The target was DarT, the DNA ADP-ribosyl transferase toxin of a type II toxin-antitoxin system from Burkholderiales.

Target sequence: MPIPIPTRIFHITAIANLASIFQKGGLTCKLALDSSQQPYSNIAYQSVQARRATREVVVGPGGVVHDYVPFYFAPRSPMLRTIEGGNVQGCPWRQNDIVHLESTVQSVVNAELPFVFFDRNASLQYSRASANIADLETAVAWDLLQEAPALDGFCKYWNSISGHPRYSERMEYRQAEFLVHRWFPLEHVTKIGVANAQAQASVQQLLQTYGIKMQVAVKPEWYF

Starting minibinder sequence: NNFKGKSKVLKSPEEYDMAYELIEMIYDAYKEGNDKQVAEFAEAFLLKKTPEVQFIIMDEFKDDFDDKEAFEELKEKLKELVQ

Co-folded model of the target and the binder:
Amino acid sequence: MPIPIPTRIFHITAIANLASIFQKGGLTCKLALDSSQQPYSNIAYQSVQARRATREVVVGPGGVVHDYVPFYFAPRSPMLRTIEGGNVQGCPWRQNDIVHLESTVQSVVNAELPFVFFDRNASLQYSRASANIADLETAVAWDLLQEAPALDGFCKYWNSISGHPRYSERMEYRQAEFLVHRWFPLEHVTKIGVANAQAQASVQQLLQTYGIKMQVAVKPEWYF
Amino acid sequence: NNFKGKSKVLKSPEEYDMAYELIEMIYDAYKEGNDKQVAEFAEAFLLKKTPEVQFIIMDEFKDDFDDKEAFEELKEKLKELVQ
Repeated sequence: MPIPIPTRIFHITAIANLASIFQKGGLTCKLALDSSQQPYSNIAYQSVQARRATREVVVGPGGVVHDYVPFYFAPRSPMLRTIEGGNVQGCPWRQNDIVHLESTVQSVVNAELPFVFFDRNASLQYSRASANIADLETAVAWDLLQEAPALDGFCKYWNSISGHPRYSERMEYRQAEFLVHRWFPLEHVTKIGVANAQAQASVQQLLQTYGIKMQVAVKPEWYF
Repeated sequence: NNFKGKSKVLKSPEEYDMAYELIEMIYDAYKEGNDKQVAEFAEAFLLKKTPEVQFIIMDEFKDDFDDKEAFEELKEKLKELVQ
């Protein structure tokens, strides 16, 4: 089960959050955002956020999950599907309003940014955490994430099939996370992926406003 | 816009999306001529409820697939699997 090199990681957020991200020059962890009293548009499911607020990270930098900037190892996440379905209370956005900020594990490691990763969603009590990069190859279900049919090298399908010998836990494995402690500098974003040309134009205008040079690509293969 | 009264039998948007994706997996396998995967995924699909219910669900997605003739051929093929 070979790990892809570079190992891509993805953070999703609403376009509405980008001005603050660009002004600050990076992504801050949820705990610091909540403490700042600055408004931001929450796209996460409230019950999952409550569990993450108290979930201890017992390896690496420690703290709680909300001390970290979260990334998935694939686009078209179950979270994005839930947003598109209109099932996140208080979230006015749909997938066309959401961007993917792409980076790589290698960029994080080379910059010596502190991190942990989980083999599933970090809110799950039985998920396993590690801060040792050598564990990444076995922690993430790379064969499921890369299985054909693929869109941009990632399996088209996210869903679990109850009782199936291979796919019974796919949705959980699809939610494996790479967590960067407290702060993620914007310079480590390799690309911003958007759903359509209208979103591309909006993000490009924001980048111009803040004097930031960054690729913005229309990536329908990253969306449902 | 994905759910809210779209289905006679599926009770939540989550069930609706899960059913659609499994049907899509079967359809994609059929279009590629992968008979092994068609049988494997069809078995998983048909065991979710009764076969009669699952064919009603499949019919609800009829218009979501571009090759309607292939979709109907696939449905008849799946009926053979039920015996």

Every structure and outcome here came from computational prediction, and binding was never measured.

## Trial 1: E21W, L22F and E40R

In the starting binder, E21 on helix 1 lay against the target's Y157, W158 and N159, hydrogen bonding to the backbone of the last two. Its neighbor L22 touched target I161, and E40 on helix 2 hydrogen bonded to target H164.

Together, the three mutations were computed to be unfavorable, and the binder could not be placed reliably. Tryptophan cannot reproduce glutamate's grip on a backbone, a plausible cost, though any of the three could have contributed.

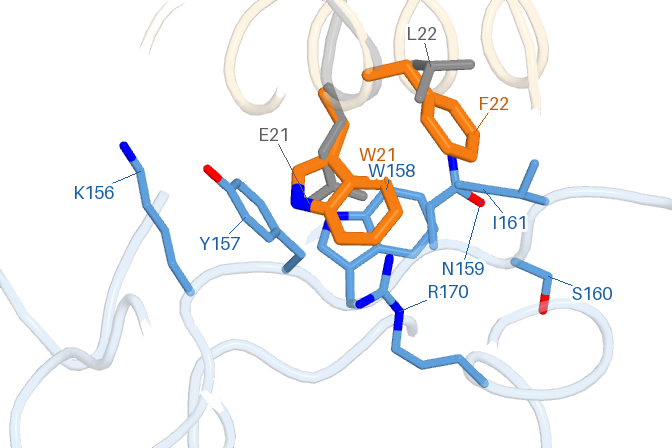
E21W and L22F overlaid on the earlier pose, with old side chains gray, new ones orange, and target residues including Y157, W158, N159 and I161 blue. In every panel, a dashed line is a polar contact in that particular model; the text goes by what most predictions agree on, which may be fewer bonds.

## Trial 2: M25G, E52K and Q54L

The binder's M25, on helix 1, rested against target Y157 and I161, while E52 and Q54 on helix 3 had no lasting contact. This set was predicted to destabilize the complex, and no dependable pose emerged. Glycine removes a nonpolar side chain and tends to loosen helices, making M25G a suspect, although it was not tested alone.

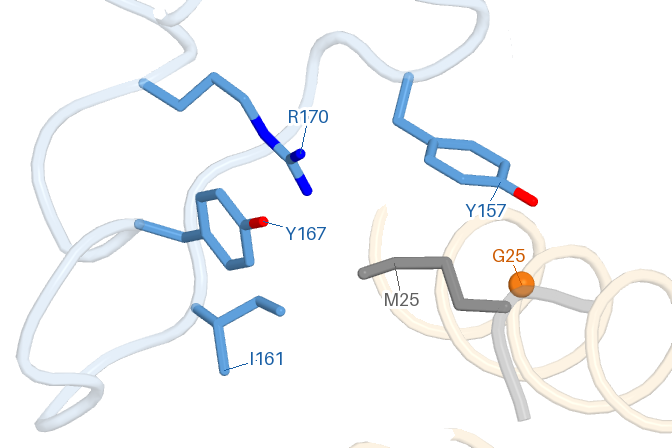
M25G beside target Y157, I161, Y167 and R170.

## Trial 3: A44D

A44, on binder helix 2, only grazed target I161. Aspartate here was predicted to be damaging, so the starting design remained the baseline. The variant's position was uncertain, but a charged group may be poorly suited to a spot beside an oily isoleucine.

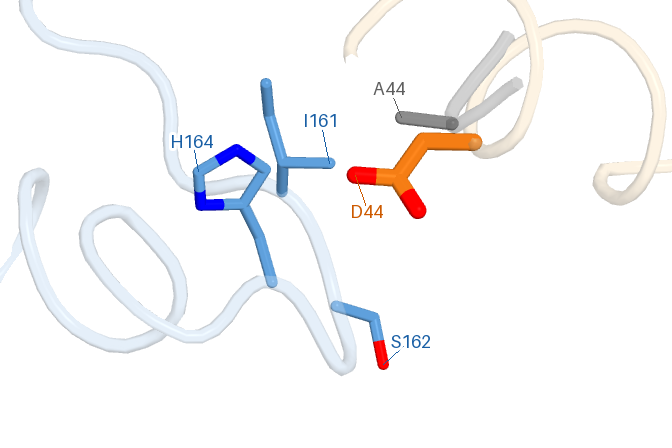
A44D near target I161, S162 and H164.

## Trial 4: E21M

This mutation replaced the binder glutamate that hydrogen bonded to the target's W158 and N159 with a flexible, nonpolar side chain. It was predicted to stabilize the complex greatly and became the baseline.

M21 lay against target Y157, W158 and N159 and also reached F224. As the pose shifted, binder M18 met target S160, binder Y20 met target F224, and binder E24 formed a salt bridge with target R76, while binder L22 left target I161. Covering the aromatic patch, along with these new contacts, probably outweighed the lost hydrogen bonds.

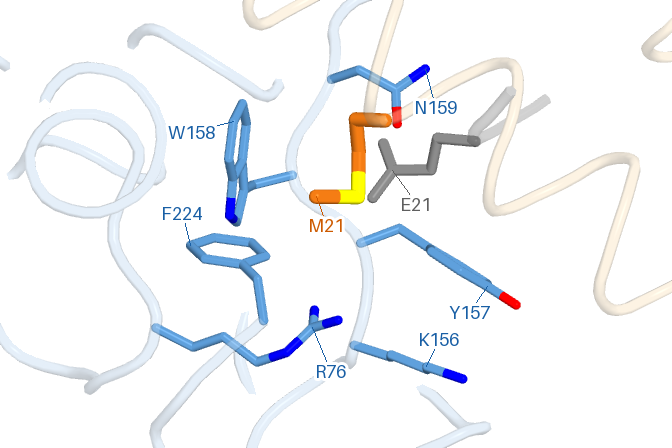
E21M among target R76, Y157, W158, N159 and F224.

## Trial 5: D17F

In the new baseline, D17 on binder helix 1 touched target R81, T82 and W158 and hydrogen bonded to T82. The swap to phenylalanine was computed to be unfavorable.

Of those partners, the ring kept only R81. Binder F41 gained target Y167, but binder Y20 lost target R81, and both Y20 and M21 lost target F224. In this setting, the ring apparently disturbed its neighbors without finding a good seat.

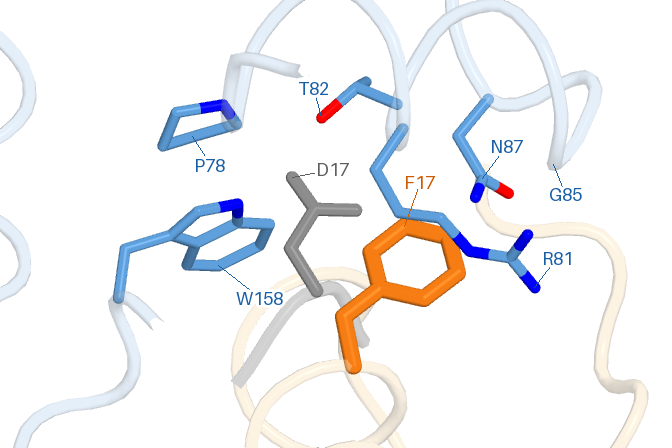
D17F with target P78, R81, T82 and W158.

## Trial 6: M25Y

Binder M25 leaned on target Y157 in the baseline. Tyrosine in its place was predicted to be highly damaging, leaving no trustworthy pose. A broad, rigid ring may not fit where a methionine can bend.

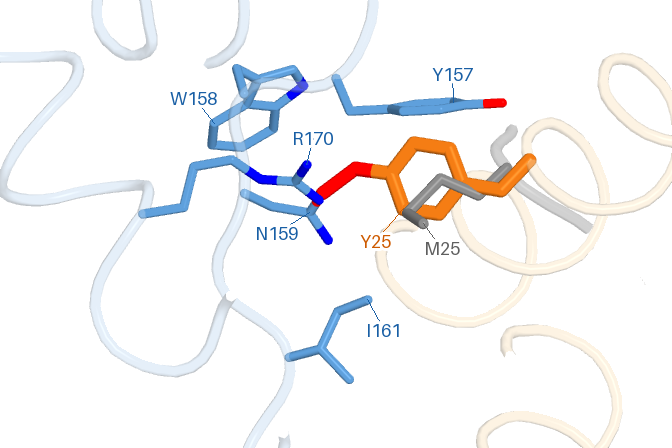
M25Y next to target Y157, I161 and R170.

## Trial 7: F61L

F61, on binder helix 3, had no consistent contact with the target. Leucine was predicted to be tolerated but brought no gain, and the baseline stood. The smaller side chain stayed off the interface too, which likely explains the indifference.

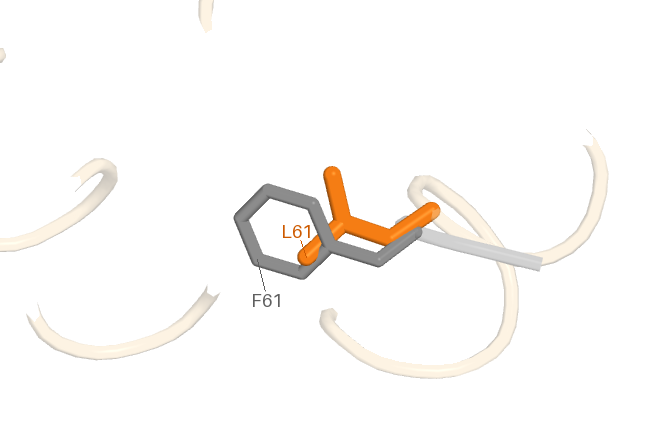
F61L, with no target residue close enough to draw.

## Trial 8: V9F

V9 sat in a binder loop without a regular target partner. Enlarging it to phenylalanine was computed to be neutral, and the mutation was not kept. The ring found no partner either, and binder F41 lost its contact with target I161 at no evident cost.

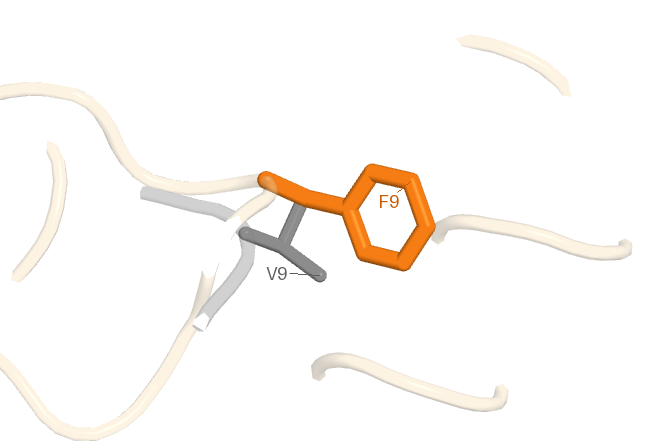
V9F, with no target residue in drawing range.

## Trial 9: D28Y

D28, on binder helix 1, formed a salt bridge with target K156 and both touched and hydrogen bonded to target Y157. The mutation was predicted to destabilize the complex severely, and the binder had no reliable placement. Tyrosine is bulky and uncharged, so it probably sacrificed the pairing with lysine and may have crowded the site.

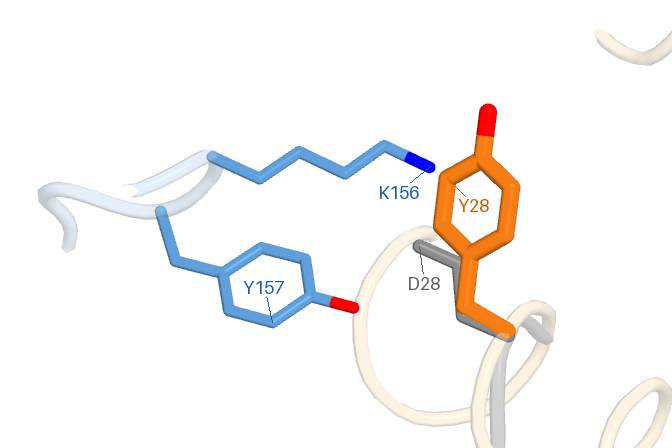
D28Y overlaid on the earlier pose, beside target K156 and Y157.

## Trial 10: M21E, I57L and F61L

Binder M21 covered target Y157, W158, N159 and F224, whereas I57 and F61 on helix 3 lay off the interface. Restoring the glutamate alongside the two leucines was computed to be strongly unfavorable.

E21 recovered its hydrogen bonds and paired with target R170, but did not reach F224. The pose moved: binder D17 gave up target T82 and gained a salt bridge with R81, binder E24 settled against target K156, and binder M18 left target S160. Neither leucine engaged the target. Undoing E21M seems the likeliest cause, though I57L was never tested separately.

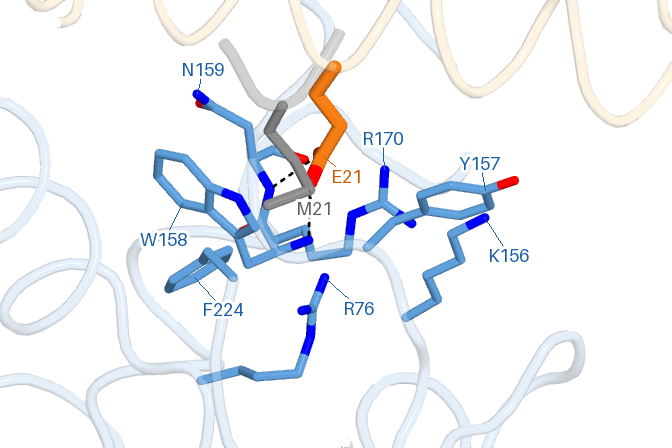
M21E among target Y157, W158, N159, R170 and F224.

## Trial 11: D28N, E40M and A44L

Binder D28 held target K156 and Y157, while binder E40 and A44 merely brushed target H164 and I161, respectively. The combination was predicted to be very damaging and gave no credible pose. Asparagine keeps aspartate's size but drops its charge, again suggesting that the salt bridge mattered, although the two helix 2 mutations may share the blame.

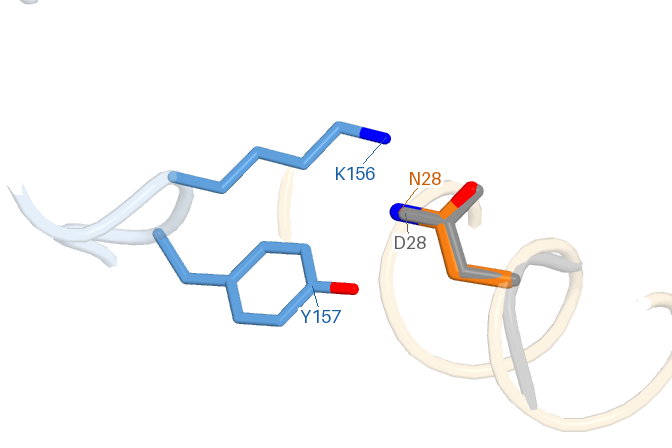
D28N overlaid on the earlier pose, with target K156 and Y157.

## Trial 12: Q54L

Q54, on binder helix 3, made no persistent target contact. On its own, leucine was predicted to be tolerated, without displacing the baseline. It remained clear of the target, and binder F41 slipped off target I161. The result hinted that trial 2's penalty came from its other mutations.

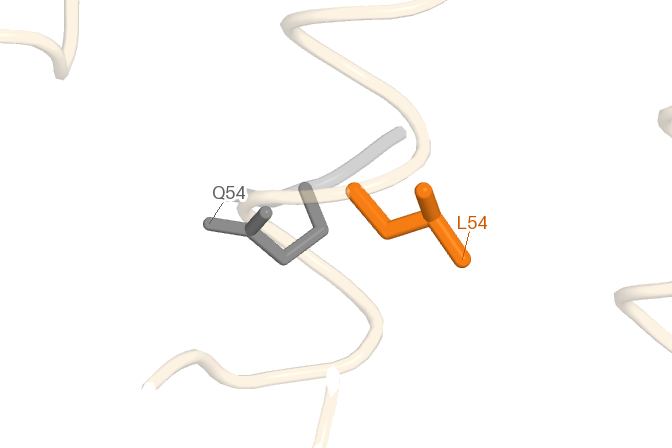
Q54L, with no target residue near enough to show.

## Trial 13: E14Q

E14, on binder helix 1, skimmed target Y45. Removing its charge was computed to make little difference, and the baseline was retained. Glutamine had no steady contact, suggesting that the original touch contributed little.

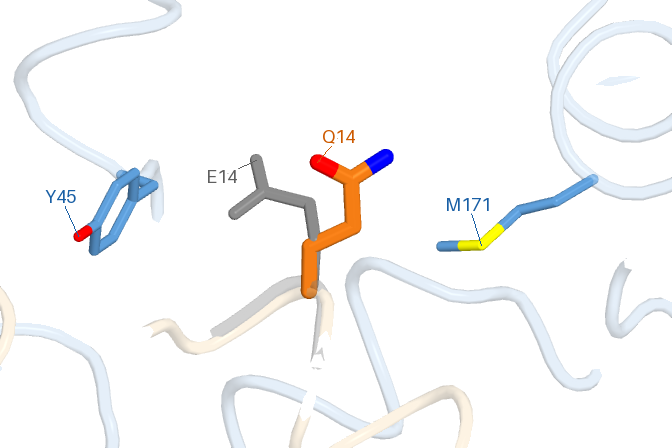
E14Q near target Y45 and M171.

## Trial 14: P13L

P13, near the start of binder helix 1, nestled against target Y45 and N87. Leucine there was predicted to destabilize the complex sharply. It touched the same two residues, so the contacts did not explain the result. Proline's rigid ring may have helped shape the beginning of the helix.

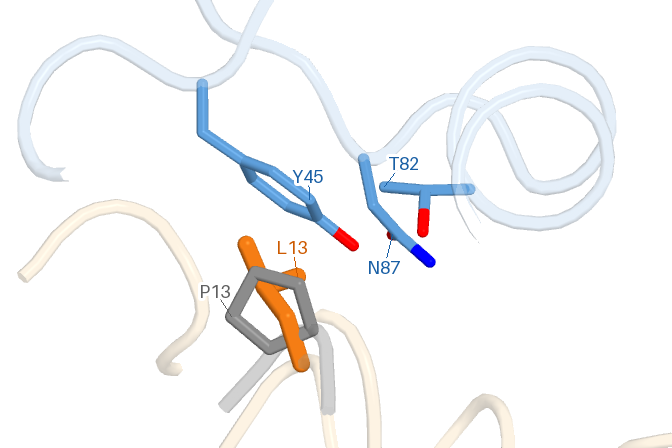
P13L beside target Y45, T82 and N87.

## Trial 15: D17F, M18D and M21E

All three positions lay on binder helix 1. D17 contacted target R81, T82 and W158; M18 contacted target N159, S160 and M171; and M21 contacted target Y157, W158, N159 and F224. The trio was predicted to be advantageous and became the baseline.

This time F17 settled among target P78, R81, W158, M171 and F224. E21 regained its hydrogen bonds to the backbone of target W158 and N159, while D18 only lightly touched target N159 and S160. Binder Y16 also came to rest on target R81 and T82, hydrogen bonding to R81.

D17F and M21E had each appeared in an unfavorable variant. Perhaps F17 and M21 competed for space near target F224, whereas F17 and E21 divided the work of nonpolar packing and hydrogen bonding. M18D may also have made room for the ring, so no single mutation could take the credit.

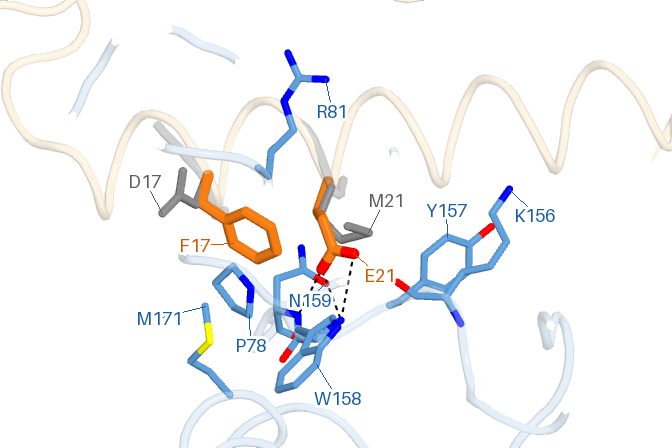
D17F and M21E with target P78, R81, Y157, W158, N159 and M171.

## Trial 16: E43K

E43, on binder helix 2, had no stable target partner. Reversing its charge was computed to be neutral and was not carried forward. The lysine likewise made no lasting contact. Elsewhere, binder N2 and K4 formed backbone hydrogen bonds with target Q89 and N87, respectively, without an apparent benefit.

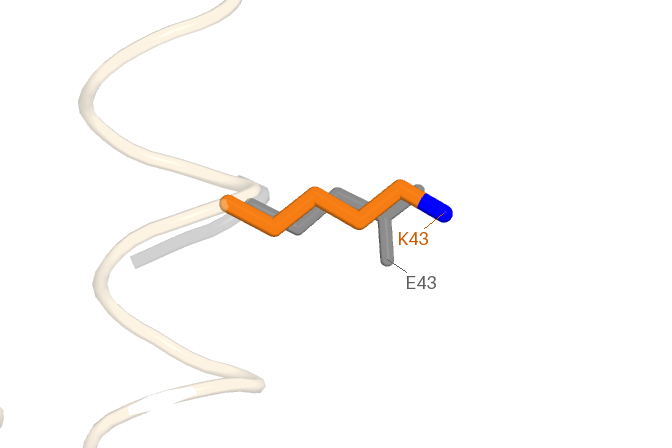
E43K, with no target residue close enough to appear.

## Trial 17: A44D, L47K and F71Y

Binder A44 sat at the edge of target I161, while L47 on helix 2 and F71 on helix 4 were off the interface. These mutations were computed to be unfavorable as a group.

D44 still only grazed target I161, and K47 and Y71 found no partners. Binder E40 lost its hydrogen bond to target H164, and binder F41 lost target I161. Aspartate may have unsettled helix 2, consistent with trial 3, though the other mutations could also have mattered.

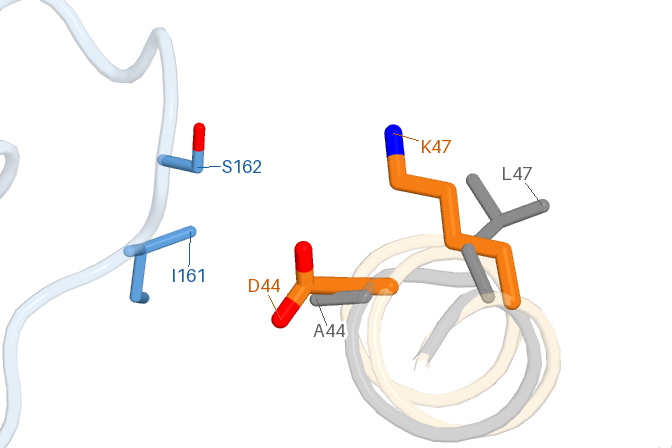
A44D and L47K near target I161 and S162.

## Trial 18: Q37E, A44D and F61L

Of binder Q37 and A44 on helix 2 and F61 on helix 3, only A44 reached the target, faintly, at I161. This variant was predicted to be severely damaging, and its pose was unresolved. Two added negative charges on helix 2 may have compounded the problem seen with A44D alone, but there were no dependable contacts to check this against.

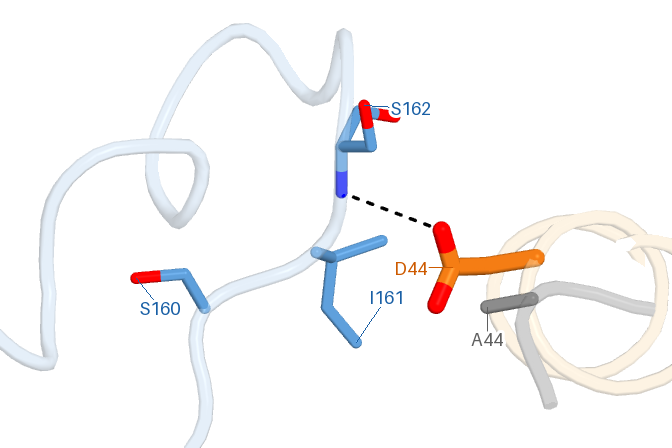
A44D beside target S160, I161 and S162.

## What the predictions favored

The best design came from trial 15 and was predicted to form a far more stable complex than the starting binder. With position 21 back at glutamate, it differed from the start only by D17F and M18D.

Final sequence: NNFKGKSKVLKSPEEYFDAYELIEMIYDAYKEGNDKQVAEFAEAFLLKKTPEVQFIIMDEFKDDFDDKEAFEELKEKLKELVQ

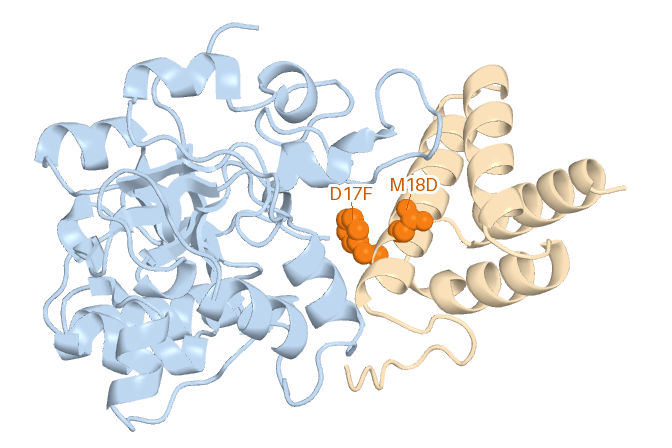
The final complex, with the target pale blue, the binder pale orange, and the side chains changed by D17F and M18D as orange spheres.

The predictions favored an interface carried by binder helix 1, with aromatic side chains on one stretch and acids on the next. Binder Y16, F17 and Y20 covered the patch around target P78, R81, T82, W158, M171 and F224. Binder E21 hydrogen bonded to the backbone of target W158 and N159, E24 paired with target R76 and K156, and D28 held target K156 and Y157. From the other helices, binder E40, F41 and D64 added contacts with target H164, I161 and R81, respectively.

Binder positions 17, 18 and 21 were best chosen together: methionine was favored at 21 alongside D17 and M18, but F17, D18 and E21 did better still. The predictions also favored keeping proline at 13, a flexible nonpolar methionine at 25 and a small acid at 28. They argued against leucine at 13, tyrosine at 25 or 28, and aspartate at 44, while the single mutations tried away from the interface offered no gain.